Biochemist: The target is the toxin CcdB from Alteromonadaceae: MNQFDVYINPIAKGRVLYPYVCCLQSELLYGLSTRVVCFVTGDATVAFDKVSVPISINDTEFHLCMNVMATIESNRLSDLVCNVIDSRDGIVNAYDALLMGI

The starting binder is a nanobody: QVQLVETGGGLVQPGGSLRLSCTASGFTVNDDWMNWVRQAPGKGLEWLSRILPGSDSTKYADSVKGRFTISRDNAKNTLYLQMNSLQPDDTAVYFCARVNLRPIVSADELFSWGQGTQVTVSS

Computed backbone of the complex, before any changes:
């Protein structure tokens, strides 16, 4: 389990709206039993430009929604799909826009 | 506490119409991402339609586009799905689904679902 790993959304009913989650939590904190994630949607119209990051999953465009965060027990994150470390700079910029307002 | 209650389901003949209602309490429907989803017997969940917070922007799945219309009444805090030209393949349990677009601390608080209302299309 690494930072920016993408999993199938473990919340079954939520998958129809947010098929994936992306782990944001620093690996320095992996002694904790939970992980901070953001939700990933295929609907670009609910992904706010300044706080969302376009990513590709299996050649299909999705959006990391940095304004849609949750804490999930780490043992619920088991269906690994990919890792989006290549989008790290965009993720950091979206996080800064969400919290700092720049 | 958040609650969603779907009503308006029932038995209808092919070609008929129904209007589903979803009455919300504990939150304002105009503030959140509101959706209709259905589950046909033995099938998975199928997304049908959504309406964006604070706007009249709507989107539909291809399977229902032109036949179904999503709307809301902010005074009644109620979401609607008008369903026209119903066919047997539209038989399903229909759910109103809410996404809370605020920062949250638990994934279980992100989504809210009603119990659903049964729609049966048969002659």
């Amino acid at each position: 389990m690494n930072q920016f790993d993408v999993y199938i959304n473990p919340i079954a009913k939520g998958r129809v709206l947010y098929p994936y989650v992306c782990c944001l939590q620093s690996e320095l904190l992996y002694g904790l039993s939970t992980r901070v994630v953001c939700f990933v949607t295929g609907d670009a119209t609910v992904a706010f430009d300044k706080v969302s990051v376009p990513i590709s999953i299996n050649d299909t465009e999705f959006h990391l929604c940095m304004n849609v965060m949750a804490t999930i027990e780490s043992n619920r994150l088991s269906d690994l799909v990919c890792n989006v470390i290549d989008s790290r700079d965009g993720i950091v910029n979206a996080y800064d826009a969400l919290l700092m307002g720049i | 506490q958040v609650q969603l209650v779907e009503t308006g389901g029932g038995l209808v003949q092919p070609g008929g119409s129904l209007r589903l209602s979803c009455t919300a309490s504990g939150f304002t429907v105009n503030d959140d991402w509101m959706n209709w989803v259905r589950q046909a017997p033995g099938k998975g969940l199928e997304w049908l339609s959504r309406i964006l917070p604070g706007s009249d922007s709507t989107k539909y799945a291809d399977s229902v586009k032109g036949r179904f219309t999503i709307s809301r009444d902010n005074a009644k805090n109620t979401l609607y799905l008008q369903m026209n030209s119903l066919q047997p393949d539209d038989t399903a349990v229909y759910f109103c689904a809410r996404v809370n677009l605020r920062p949250i601390v638990s994934a279980d608080e992100l989504f809210s679902w009603g119990q659903g209302t049964q729609v049966t299309v048969s002659s």

Where does it sit?

Structural biologist: Its CDR3 meets a largely hydrophobic patch around target Y18, F39 and M69 and pairs with the backbone of target T71. The framework covers target K13, V16 and L17, while CDR2 reaches target D43 and T45. Numbering is sequential along each chain. All structures here are modeled, so every effect on binding is a prediction.

Biochemist: What does the first step, A97I+V99F, do?

Structural biologist: It ranks far worse, and the binder cannot be placed reliably. In CDR3, A97 has no stable target contact, while V99 rests against target Y18. Enlarging both may crowd the base of the loop.

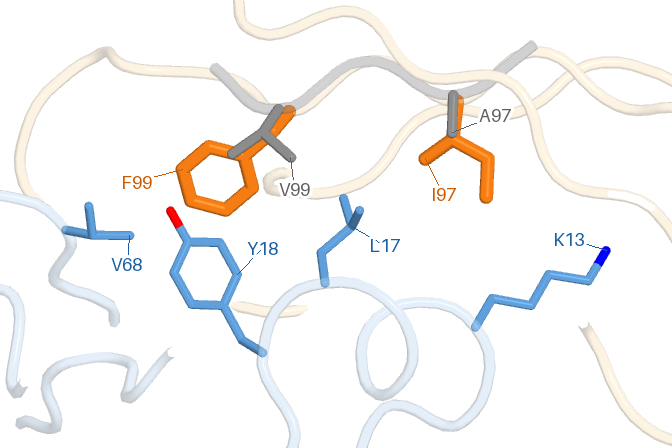
A97I+V99F near target L17 and Y18, with old side chains gray, new ones orange and target residues blue. Each close-up shows one of several predicted models, with close polar atoms joined by dashes; the text goes by what most predictions agree on, which may be fewer bonds.

Biochemist: And V105I+S106P+L110V?

Structural biologist: That comes out ahead and becomes the parent sequence. I105 keeps the backbone hydrogen bond to target T71, and P106, like serine, only grazes target A70 and T71. V110 retains target F39 but gives up target V68. Elsewhere, binder R50 switches its hydrogen bond to the backbone of target T45, and binder K59 loses its salt bridge to target D43. These contacts don't readily explain the gain.

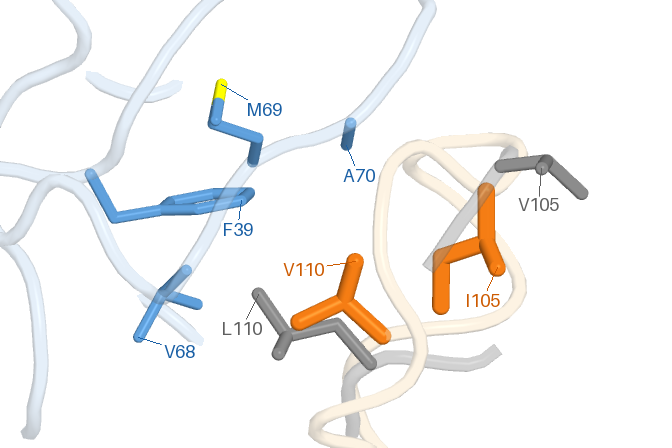
V105I+L110V beside target F39, V68, M69 and A70.

Biochemist: What about V110F?

Structural biologist: The predicted effect is strongly negative. Valine sits against target F39, but with phenylalanine no dependable arrangement emerges. The ring may be awkward to accommodate here.

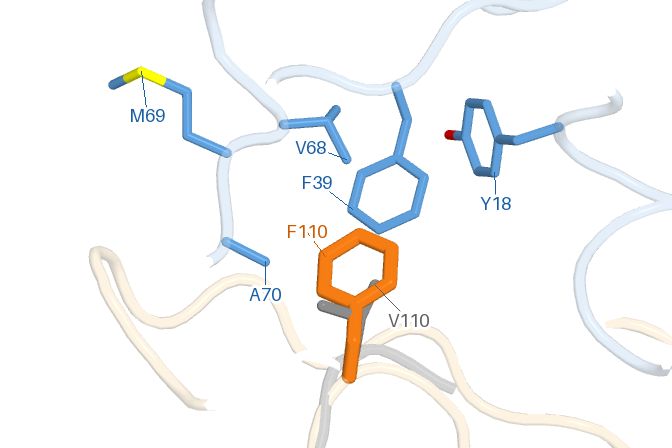
V110F near target Y18, F39 and V68.

Biochemist: How does L101M+P106G+D108N fare?

Structural biologist: It ranks worse. L101 only brushes the target, whereas M101 reaches target F48. However, neutral N108 loses the aspartate's salt bridge to target R76, and G106 may loosen the loop. Either could outweigh the new contact.

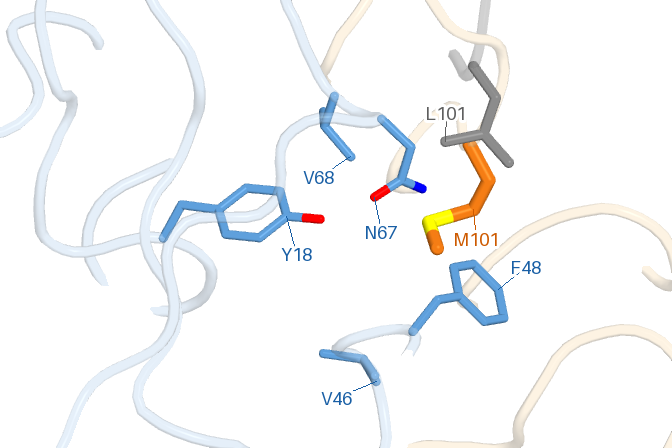
L101M near target F48, N67 and V68.

Biochemist: And V110L alone?

Structural biologist: It comes out behind. Both side chains contact target F39, but with leucine, binder D108 loses target R76 and binder W113 loses target V16. This reversal supports valine, perhaps because its compactness lets the surrounding residues settle.

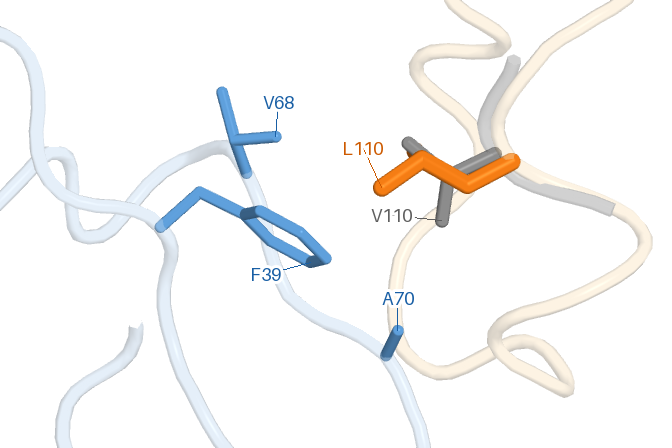
V110L beside target F39, V68 and A70.

Biochemist: What happens with W33V+L52F+V99M?

Structural biologist: It is predicted to destabilize the complex greatly, leaving the binding mode uncertain. In the parent sequence, W33 in CDR1 touches target Y18, V46 and F48, L52 in CDR2 meets target F48, and V99 meets target Y18. All three reshape one hydrophobic surface, so blame can't be assigned.

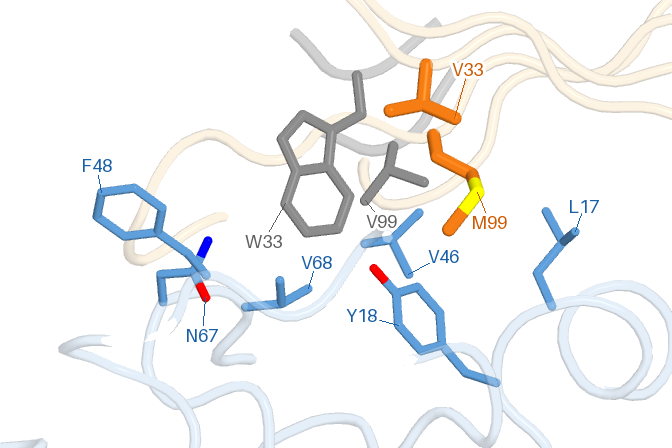
W33V+V99M near target Y18, V46 and F48.

Biochemist: And W33L+I104L?

Structural biologist: This ranks better, and both substitutions carry forward. L33 keeps only target V46 of the tryptophan's partners. L104 keeps target M69, adds a backbone hydrogen bond to it, and reaches target V36. Leucine's different branching may seat CDR3 better along the strand, though neither change is isolated.

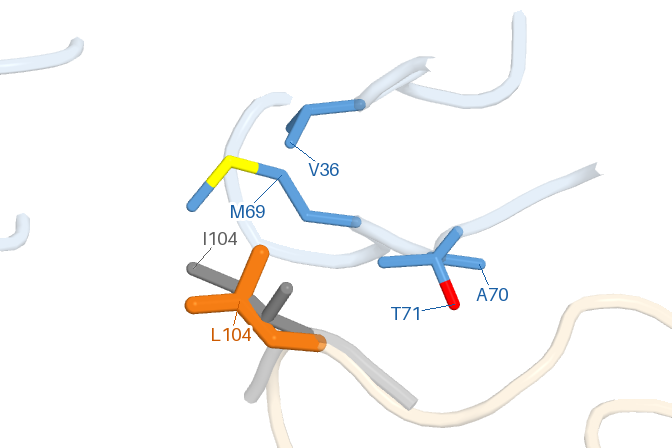
I104L beside target V36, M69 and T71.

Biochemist: What of A107L+V110L+F111M?

Structural biologist: It falls far behind, with no trustworthy placement. Binder A107 lies against target I72 and bonds to the backbone of target T71, V110 meets target F39, and F111 nestles among target I11, G14, Y18 and F39. Adding bulk while removing that ring probably spoils a close fit.

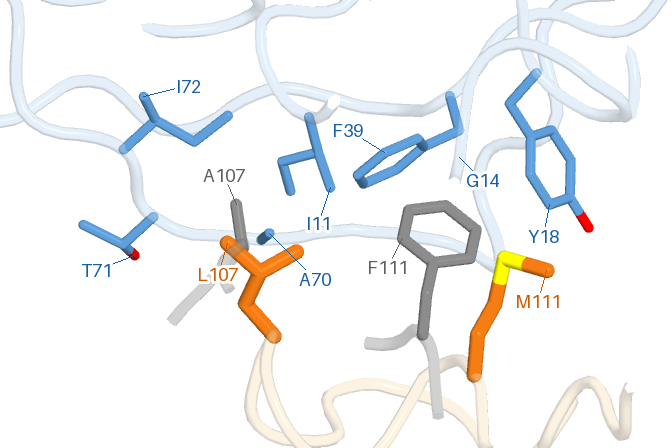
A107L+F111M among target I11, Y18, F39 and I72.

Biochemist: How about N100P+P103L?

Structural biologist: It ranks far worse. In CDR3, N100 makes no lasting target contact and P103 only skims target M69, yet the variant has no reliable docking geometry. I suspect an altered loop shape, since proline restricts the backbone.

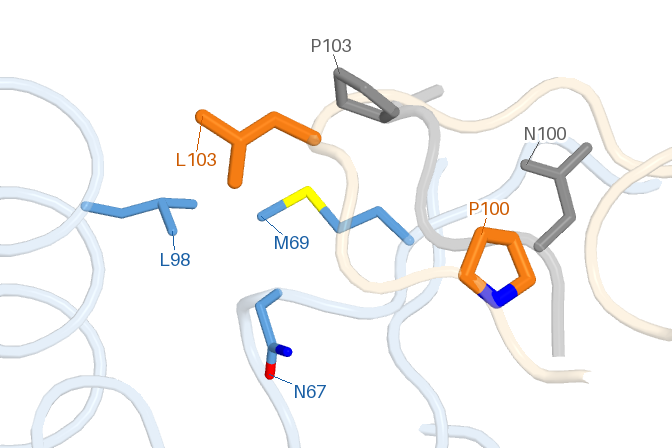
N100P+P103L near target N67, M69 and L98.

Biochemist: And R102L+D108G?

Structural biologist: The predicted effect is strongly negative. Binder position 102 hardly meets target M69 either way. G108 gives up the salt bridge to target R76, and binder N35 and W113 lose target L17 and V16, respectively. Losing that charge pair is a plausible cause, as in the step containing D108N.

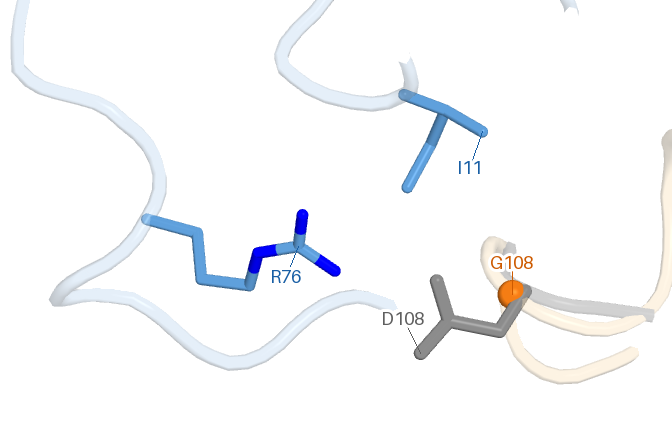
D108G beside target I11 and R76.

Biochemist: What does K59E+V110F give?

Structural biologist: It comes out far behind. In CDR2, E59 touches target T45 as lysine does, while F110 extends from target F39 to target V68, M69 and A70. So the ring can fit, but more contacts need not mean a better design. It may strain the loop, or glutamate may repel target D43.

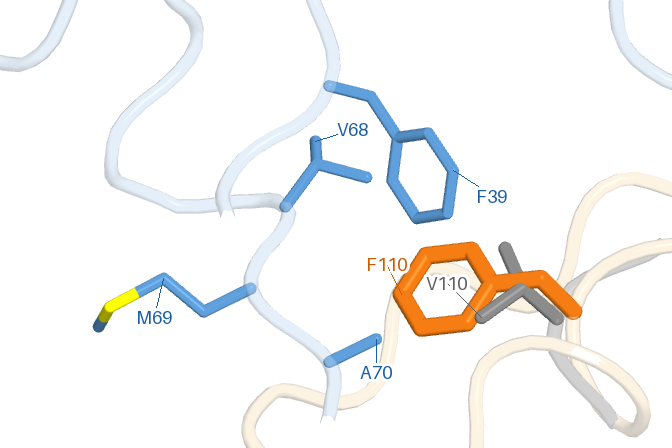
V110F beside target F39, V68, M69 and A70.

Biochemist: And P106S?

Structural biologist: It ranks worse. Both residues make only glancing contact with target A70 and T71, though binder R50 loses its bond to the backbone of target T45. Proline probably helps by holding CDR3 in shape.

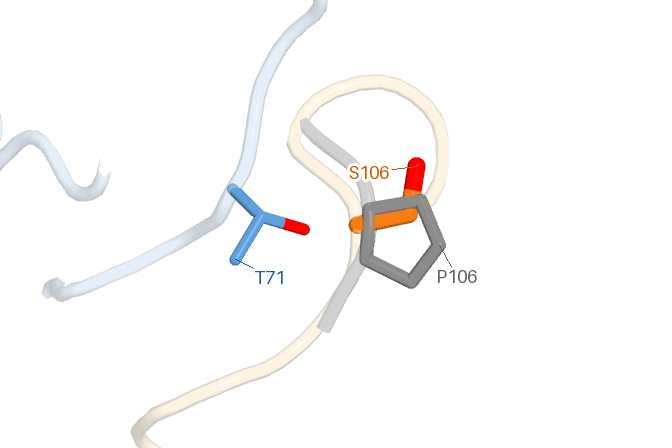
P106S beside target T71.

Biochemist: What about P103L alone?

Structural biologist: It is predicted to stabilize the complex greatly, and joins the parent sequence. Where proline only skims target M69, leucine lies against target N67. Added packing or a freer backbone could explain this. It also points to N100P, alone or in combination, as the earlier problem.

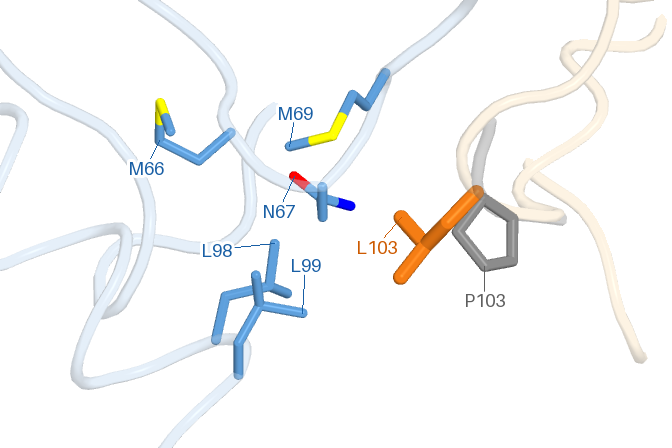
P103L near target N67, M69 and L98.

Biochemist: How does R50H+V99I+I105L do?

Structural biologist: It ranks far worse. In CDR2, H50 touches target V46 instead of bonding to the backbone of target T45. I99 adds target L17 alongside Y18, and L105 keeps its backbone bond to target T71. Meanwhile, binder N35 and W47 lose target L17, and binder W113 loses target V16, suggesting poorer seating on that helix despite a restored salt bridge from binder K59 to target D43.

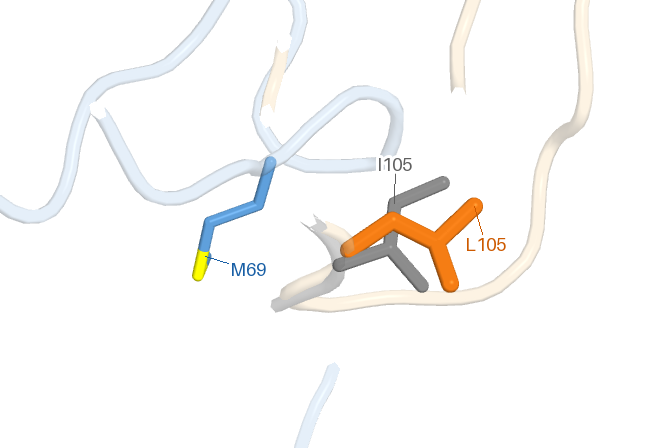
I105L beside target M69.

Biochemist: And R102P+L104D?

Structural biologist: That is predicted to destabilize the complex markedly. Binder position 102 stays peripheral. D104 keeps the backbone bond to target M69 and adds a hydrogen bond to target T71, but loses leucine's packing with target V36 and M69. A charge probably suits that greasy patch poorly, although the proline may contribute.

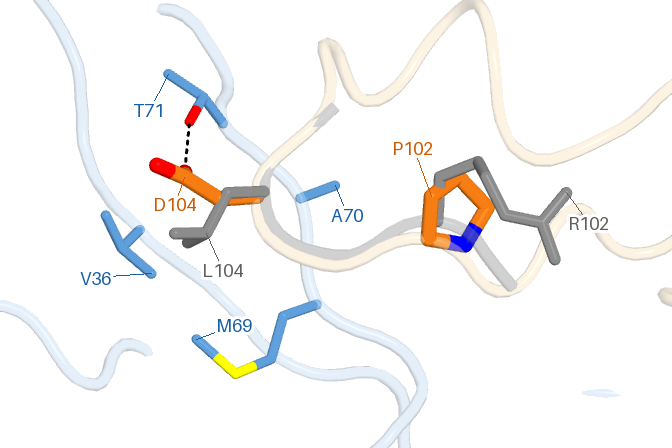
R102P+L104D near target V36, M69 and T71.

Biochemist: What about K59Y+L104N+I105S?

Structural biologist: It lands far behind in the prediction. Y59 still touches target T45, and N104 and S105 preserve the backbone bonds to target M69 and T71. Packing against target V36 and M69 disappears again, suggesting that backbone pairing needs hydrophobic support.

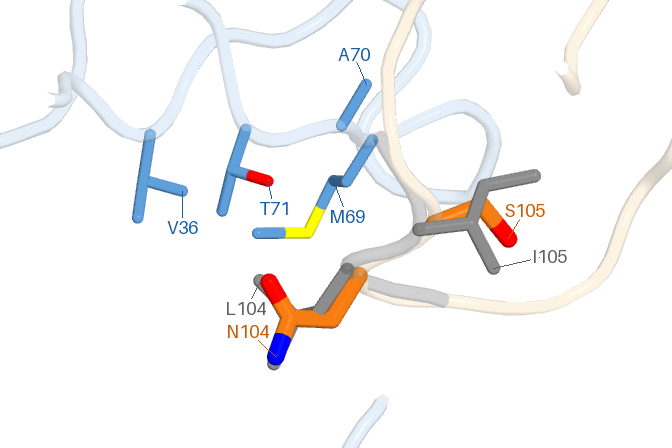
L104N+I105S near target V36, M69 and T71.

Biochemist: And L33M+R50N+L103H?

Structural biologist: The predicted effect is strongly negative. Binder position 33 just brushes target Y18 either way, and H103 keeps target N67 while adding target L98. The shorter N50 loses the bond to the backbone of target T45. That echoes R50H, though neither substitution is isolated.

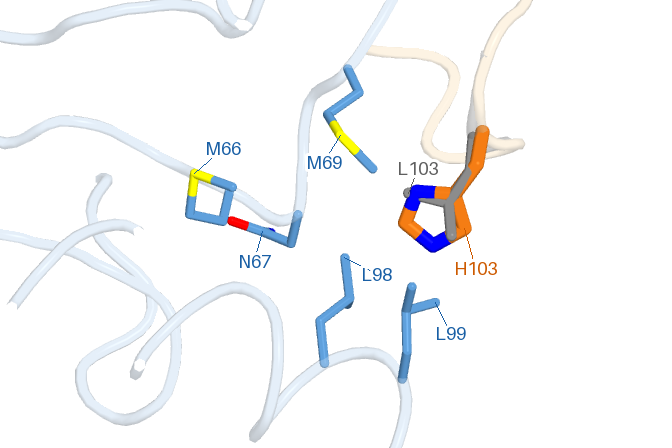
L103H near target N67, M69 and L98.

Biochemist: Which design is best overall?

Structural biologist: The one carrying W33L+P103L+I104L+V105I+S106P+L110V, which ranks far better than the start and has a confidently predicted interface: QVQLVETGGGLVQPGGSLRLSCTASGFTVNDDLMNWVRQAPGKGLEWLSRILPGSDSTKYADSVKGRFTISRDNAKNTLYLQMNSLQPDDTAVYFCARVNLRLLIPADEVFSWGQGTQVTVSS

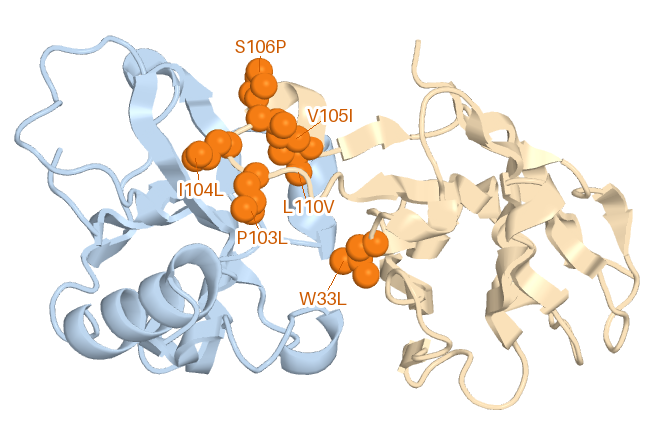
The final complex, with the target pale blue, the binder pale orange and side chains that differ from the start as orange spheres.

Biochemist: So what does this target want from a binder?

Structural biologist: The predictions favor a CDR3 whose backbone pairs with target M69 and T71, supported by aliphatic side chains at binder 104 and 105. Single substitutions give the clearest support for binder L103, P106 and compact V110.

Combined substitutions suggest, less firmly, keeping the binder's small A107, aromatic F111 against target Y18 and F39, acidic D108 opposite target R76, and long R50 reaching target T45, along with the framework's cover of target V16 and L17. In the binder, the predictions argue against extra bulk at 99 or 110, polar residues at 104, and proline at 100, and extra contacts alone do not guarantee a better ranking.